The surface this binder covered was built from two helical stretches of the target and their adjoining loops, with hydrophobic side chains lying among lysines and arginines. The target was a DUF3291 domain-containing protein from Rhodobacterales, and the binder was a 63-residue minibinder.

The target sequence: MSIAVHTYGLLKAPHGEPEVQAFVDGIATVYAVAERSKGYVWRFSDYETLAPVPVPAARTLSIWDDLDSLRHFVWDTLHGKFYARKSEWFHEPNEPMMVLWNTDPAARPTMEEAYEKLEFLRANGPSPAAFDWQTAEKYTQ

The starting binder: MKSWKELAEENFEKVNPYLDFKTPDGKKYYKELSREEQKKELYEYLKTEEGRRVFLMALELAQ

Predicted structure:
Amino acid sequence: MSIAVHTYGLLKAPHGEPEVQAFVDGIATVYAVAERSKGYVWRFSDYETLAPVPVPAARTLSIWDDLDSLRHFVWDTLHGKFYARKSEWFHEPNEPMMVLWNTDPAARPTMEEAYEKLEFLRANGPSPAAFDWQTAEKYTQ
Amino acid sequence: MKSWKELAEENFEKVNPYLDFKTPDGKKYYKELSREEQKKELYEYLKTEEGRRVFLMALELAQ
């Protein structure tokens, strides 16, 4: 089994505004790092056809071979330093804003399906169906 | 004006910790390479627009 990860960040301002411009300018480079990282499988990239949400948001979705590969990308590459600046661009969350789940490496989930996983995590807490960083070791397959 | 290679040489130790990627042939990862091999791979990557963007971001984050 592979691991899917979805993040749903609430931006402090709409895309194009100065307050979040450094995030917008840097995210494509971070995607390039992900695509060259050990264990990268796939990422959602069809943003031009993605239905908008009623709040400023940045949504990502990707699939990785295993938890170790995903954790290495997240914390041990320039993504970690980029992510350390998140408080400049994103509101502080009061509920889970990311979710992990076990998936077939050939799966190509939609952003809507990823959001359903996030909602499941919010409603039920971590489980075999949807989990977080704190419980990933327990639930990865 | 400094070339991309000259900038990378001057800043290698500051930037290098933020770099890891699969080599173009897919067989090795950057952090598995010797220092000299890492420099060679970085200099080749800097020939691409993607590589230059990655390098500049790593340099900015190292400040």
């Amino acid at each position: 089994m592979s691991i899917a990860v979805h993040t749903y960040g609430l931006l402090k301002a709409p895309h194009g505004e100065p307050e979040v411009q450094a995030f917008v300018d840097g995210i494509a480079t971070v995607y390039a790092v992900a695509e060259r990282s050990k264990g990268y499988v796939w990422r959602f990239s069809d943003y031009e056809t993605l239905a908008p949400v009623p709040v400023p948001a940045a949504r990502t979705l990707s699939i990785w071979d295993d938890l170790d590969s995903l954790r290495h990308f997240v914390w041990d590459t320039l993504h970690g330093k980029f992510y350390a600046r998140k408080s400049e661009w994103f509101h502080e969350p009061n509920e889970p804003m990311m979710v992990l789940w076990n998936t077939d490496p050939a799966a190509r989930p939609t952003m809507e399906e990823a959001y359903e996983k996030l909602e499941f995590l919010r409603a039920n807490g971590p489980s075999p169906a949807a989990f977080d960083w704190q419980t990933a070791e327990k639930y990865t397959q | 004006m400094k070339s991309w290679k000259e900038l990378a040489e001057e800043n290698f130790e500051k930037v290098n910790p933020y770099l890891d990627f699969k080599t173009p042939d897919g067989k090795k990862y950057y952090k598995e390479l010797s220092r000299e091999e890492q420099k060679k791979e970085l200099y080749e990557y800097l020939k691409t627009e993607e590589g230059r963007r990655v390098f500049l971001m790593a340099l900015e984050l190292a400040q």

All structures and outcomes here were computed, and no binding was ever measured. At each step, a script edited the baseline, the best design up to that point.

We began with Lys22Trp/Arg53Asn/Met57Ser, whose predicted outcome was a loss. The binder's Lys22 had hydrogen-bonded through its backbone to target Arg36, Arg53 had grazed Thr29, and Met57 had lain across Gly26, Thr29, Val30, Leu78 and Phe82. The variant could not be placed reliably, and no single edit could be blamed.

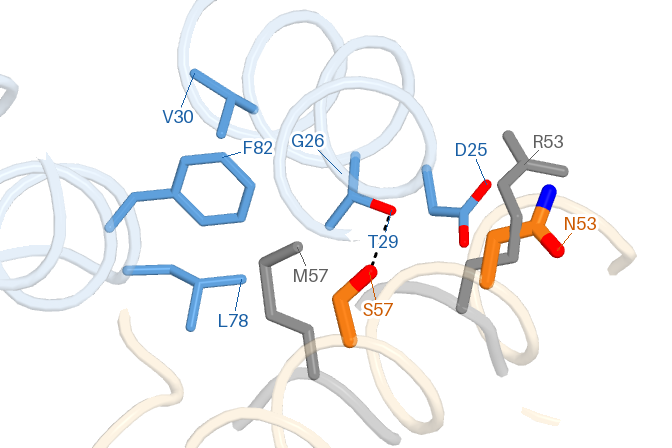
Met57Ser and Arg53Asn near target Thr29, Leu78 and Phe82, with old side chains gray, new ones orange and target residues blue. These views use one predicted model apiece and draw its polar contacts as dashes; the text goes by what most predictions agree on, which may be fewer bonds.

According to the prediction, Tyr18Trp/Tyr45Trp/Val54Gln bound worse than the baseline. Originally, Tyr18 met the target's Leu78 and Lys81, Tyr45 met Arg36, and Val54 met Thr29 and Val33. With two larger rings and a polar replacement for valine, no dependable complex emerged.

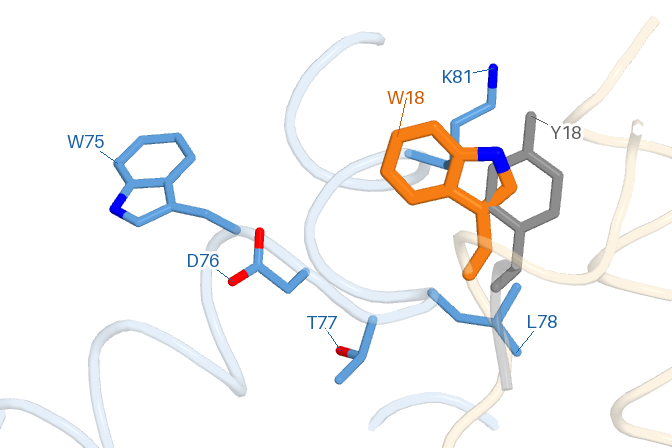
Tyr18Trp near target Thr77, Leu78 and Lys81.

Tyr45Lys performed worse in the model. The second-helix tyrosine had rested against target Arg36, whereas lysine left the binder's position uncertain. Perhaps a positive charge was unwelcome beside that arginine.

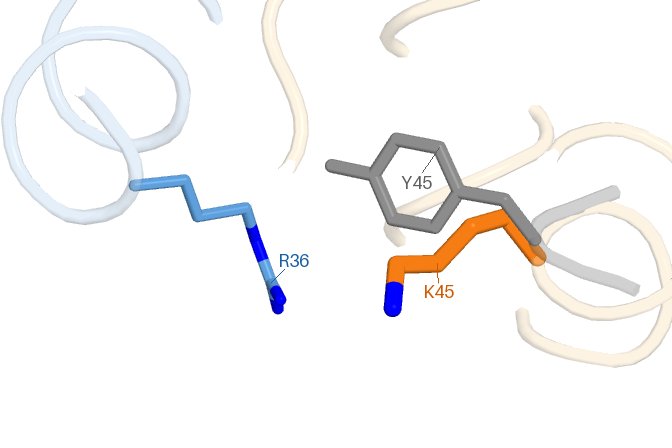
Tyr45Lys beside target Arg36.

The binder with Tyr29Asp/Glu50Tyr/Met57His was expected to underperform the baseline. It gave up a ring against target Lys38, the acid that paired with Arg36, and the hydrophobic methionine. Any of these could have explained its lack of a convincing fit.

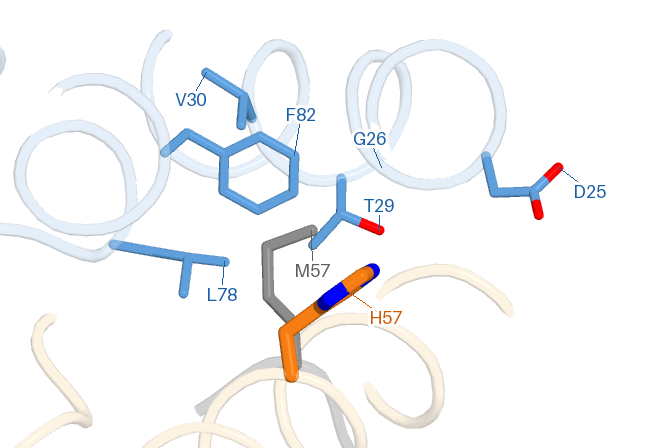
Met57His near target Thr29, Val30, Leu78 and Phe82.

For Met57Asn alone, the computed outcome was a loss. Methionine had reached from the third helix to the target's Val30, Leu78 and Phe82, and with asparagine the complex became doubtful. A short polar amide probably suited that oily patch poorly.

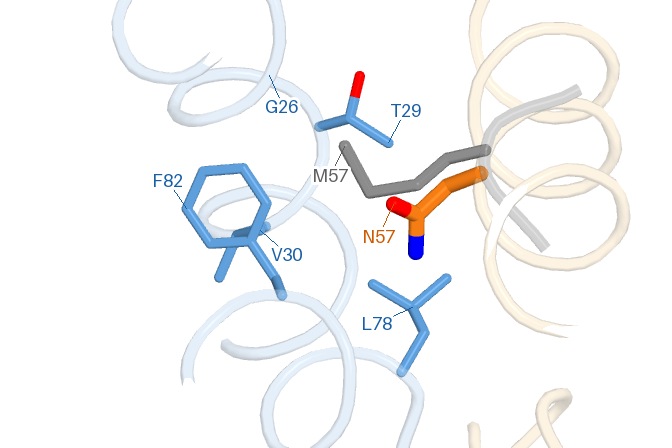
Met57Asn, laid onto the earlier design's pose, near target Val30, Leu78 and Phe82.

Tyr29Phe was predicted to bind better than the baseline. The loop tyrosine had leaned on target Lys38, and phenylalanine reached both Lys38 and Ser37. Dropping the hydroxyl may have let the ring settle closer, and we carried the edit forward.

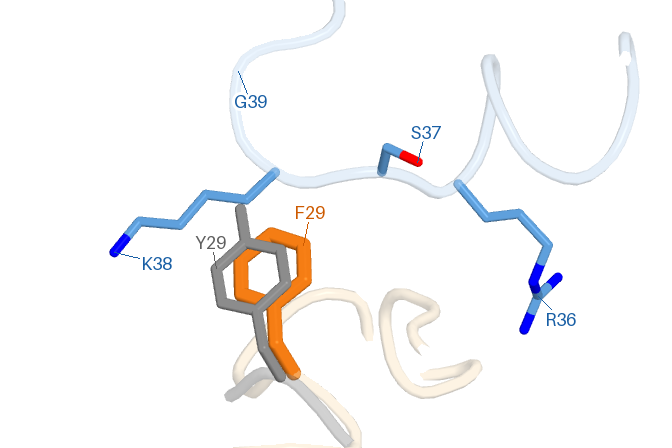
Tyr29Phe beside target Ser37 and Lys38.

Arg53His performed worse in the calculation. Both side chains only brushed target Thr29, so the contacts offered no explanation.

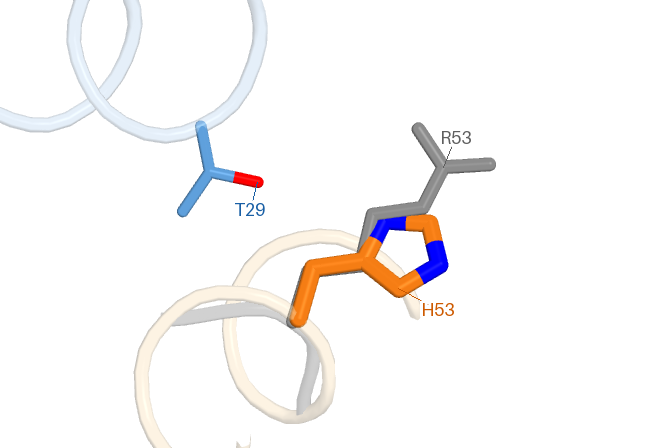
Arg53His beside target Thr29.

The binder with Tyr18Leu/Pro24Ile/Lys28Arg was predicted to outbind the baseline by a wide margin. At the end of the first helix, Leu18 kept tyrosine's backbone hydrogen bond to target Leu78 and its contacts with Leu78 and Lys81. Ile24 lightly touched Arg36, while position 28 still had no lasting contact. These small differences did not explain the gain or single out an edit, and all three entered the baseline.

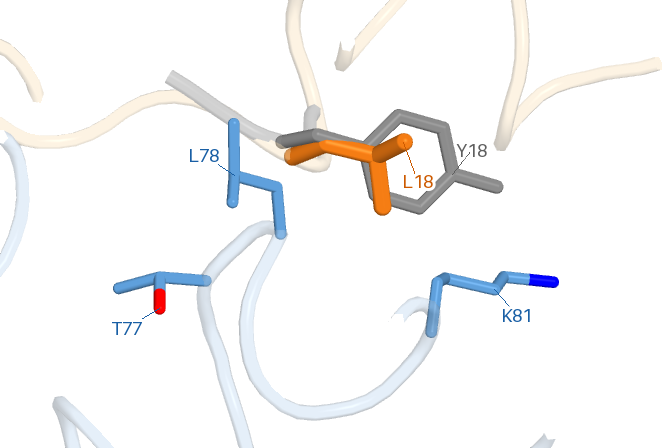
Tyr18Leu near target Thr77, Leu78 and Lys81.

The modelled outcome of Asp20Glu/Phe29Tyr/Leu61Phe was a large loss. Glu20 preserved the hydrogen bond to target His72, Tyr29 still met Ser37 and Lys38, and Phe61 added Arg85 to leucine's contacts with Leu78, Lys81 and Phe82. Restoring tyrosine undid an earlier gain, but its share of the damage was unknown.

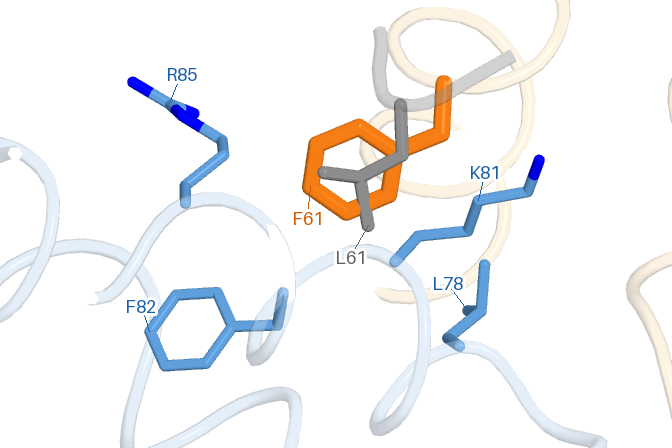
Leu61Phe among target Leu78, Lys81, Phe82 and Arg85.

According to the prediction, Phe29Ser bound far worse. Serine lost target Ser37 and scarcely reached Lys38, and the binder's Glu50 lost its salt bridge to Arg36. New contacts, including a salt bridge from binder Glu32 to Lys38, did not compensate. The ring had apparently helped seat this loop.

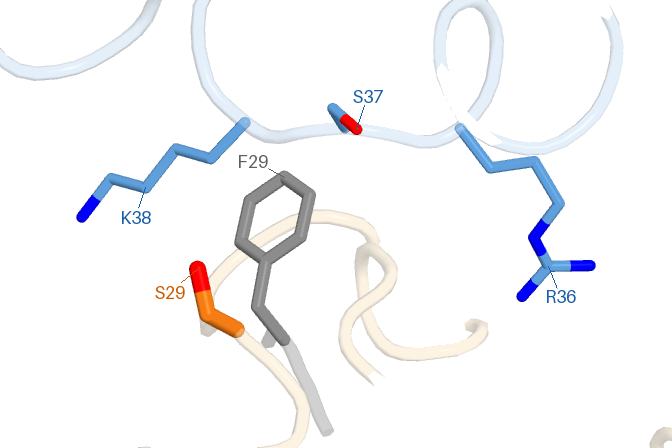
Phe29Ser near target Arg36, Ser37 and Lys38.

Leu61Ile performed far worse in the model. Isoleucine kept target Lys81 but lost Leu78 and Phe82, and binder Leu18 lost its backbone hydrogen bond, though a few contacts formed elsewhere. Branching closer to the backbone seemed to give this equally hydrophobic residue an unsuitable shape.

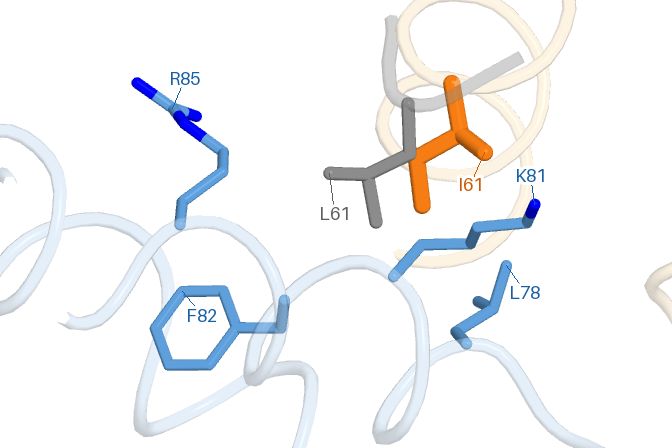
Leu61Ile near target Leu78, Lys81 and Phe82.

The binder with Tyr45Trp was expected to underperform the baseline. Tryptophan lay against target Arg36 just as tyrosine had, leaving the decline unexplained by contacts.

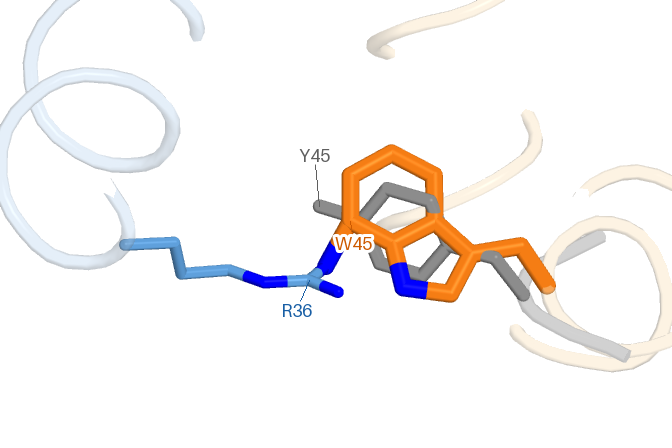
Tyr45Trp beside target Arg36.

For Arg53Trp/Ala58Phe/Leu61Trp, the computed outcome was a large loss. Arg53 had skimmed target Asp25, Ala28 and Thr29, Ala58 had skimmed Leu78, and Leu61 had nestled against Leu78, Lys81 and Phe82. No trustworthy arrangement remained, possibly because three large rings crowded the third helix.

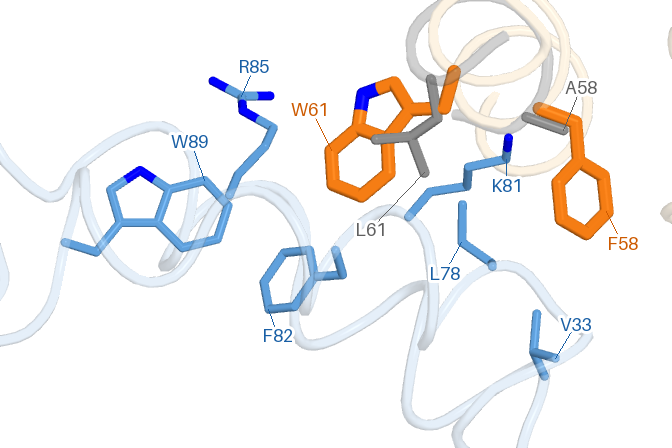
Leu61Trp and Ala58Phe near target Val33, Leu78, Lys81 and Phe82.

Met57Leu was predicted to bind better, and it joined the baseline. Of methionine's neighbors on the target, leucine kept only Thr29, so the contacts did not explain the gain. Leucine's lower flexibility, with hydrophobic character retained, may have helped.

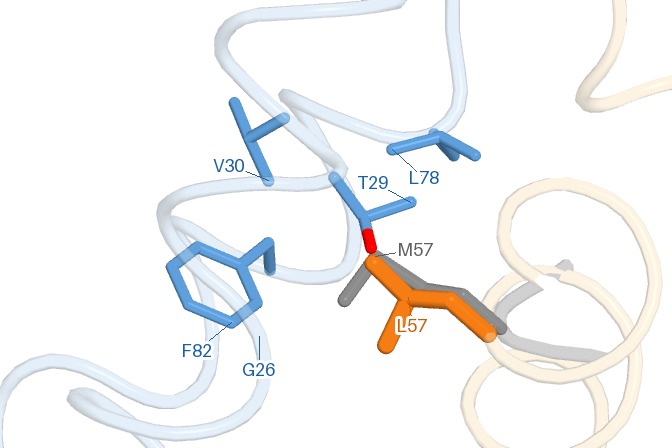
Met57Leu near target Gly26, Thr29, Val30, Leu78 and Phe82.

Leu61Glu performed far worse in the calculation. Glutamate kept leucine's neighbors and formed a salt bridge with target Arg85, while binder Leu57 gained Leu78 and Lys31 lost His72. Placing a charge against Leu78 and Phe82 probably cost more than the ion pair returned.

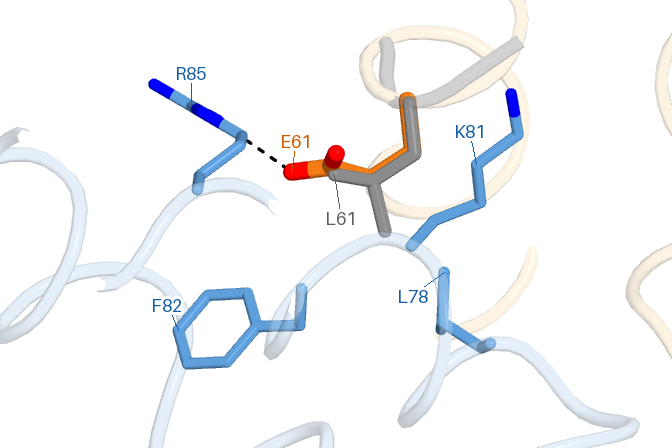
Leu61Glu among target Leu78, Lys81, Phe82 and Arg85.

The binder with Tyr45Met was predicted to roughly match the baseline, which stayed in place. Methionine had no persistent hold on target Arg36, and binder Lys31 left His72. The tyrosine's contact therefore looked dispensable.

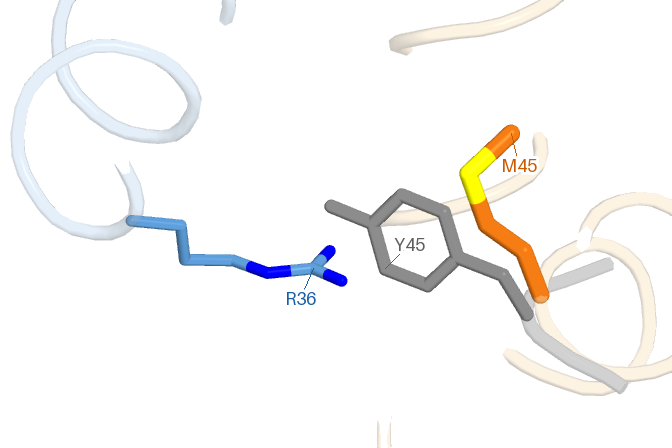
Tyr45Met near target Arg36.

The modelled outcome of Leu18Phe was a loss. Phenylalanine kept the backbone hydrogen bond and the contacts with target Leu78 and Lys81, and added Thr77, but binder Lys31 lost His72. The ring may have nudged the neighboring loop, although that loss had been harmless with Tyr45Met.

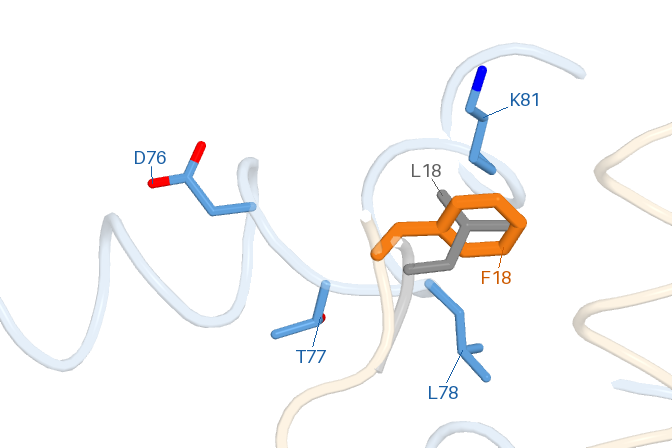
Leu18Phe near target Thr77, Leu78 and Lys81.

According to the prediction, Asp20Glu/Phe21Leu/Arg53Gln bound far worse. Glu20 kept its bond to target His72 and added Ser37 and Thr77, Leu21 hardly reached the Arg36 that phenylalanine had covered, and position 53 still only grazed Thr29. The binder's loop contacts shifted: Lys22 lost a hydrogen bond to Arg36, Phe29 traded Ser37 for His72, and Lys31 left His72 for the backbone of Asp76.

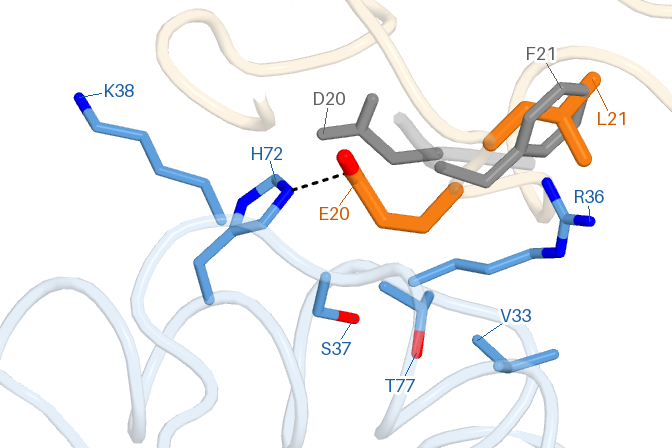
Asp20Glu and Phe21Leu near target Arg36, Ser37, His72 and Thr77.

Arg53Gln alone performed about on par with the baseline in the model and was not kept. Glutamine brushed target Thr29 as arginine had. This suggested that the previous step's loss came from one or both loop edits.

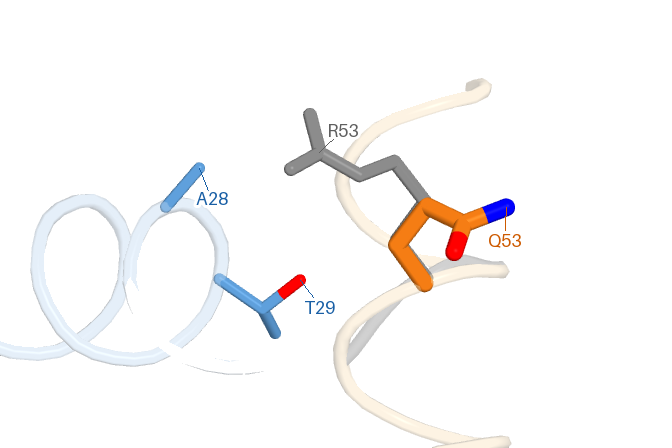
Arg53Gln near target Ala28 and Thr29.

The best design overall thus carried Tyr18Leu/Pro24Ile/Lys28Arg/Tyr29Phe/Met57Leu. It was predicted to bind far better than the starting binder, with a confidently modelled interface.

Its sequence: MKSWKELAEENFEKVNPLLDFKTIDGKRFYKELSREEQKKELYEYLKTEEGRRVFLLALELAQ

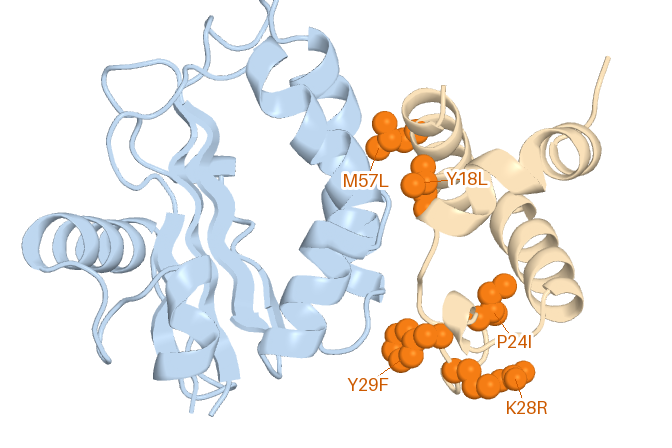
The whole final complex, with the target pale blue, the binder pale orange and side chains that differ from the start as orange spheres.

So what did this target want? On the binder's third helix, the predictions favored moderately sized hydrophobic side chains: Leu61 against target Leu78, Lys81 and Phe82, and Leu57 against Thr29, with Val54 covering Thr29 and Val33. The best design's salt bridges flanked these residues, joining binder Glu50 to Arg36 and Glu60 to Arg85.

Elsewhere, the predictions favored leucine over phenylalanine at binder position 18, beside target Leu78, and phenylalanine at 29, against Ser37 and Lys38. Binder Asp20 bonded to His72, while Phe21 and the backbone of Lys22 held Arg36, though none of the three was edited alone. Position 45 tolerated methionine, and 53 tolerated glutamine.

The predictions argued against isoleucine or glutamate at 61, asparagine at 57, serine at 29, lysine or tryptophan at 45, histidine at 53, and several large rings on the third helix at once. They favored side chains of suitable shape and polarity over those that simply touched more of the target.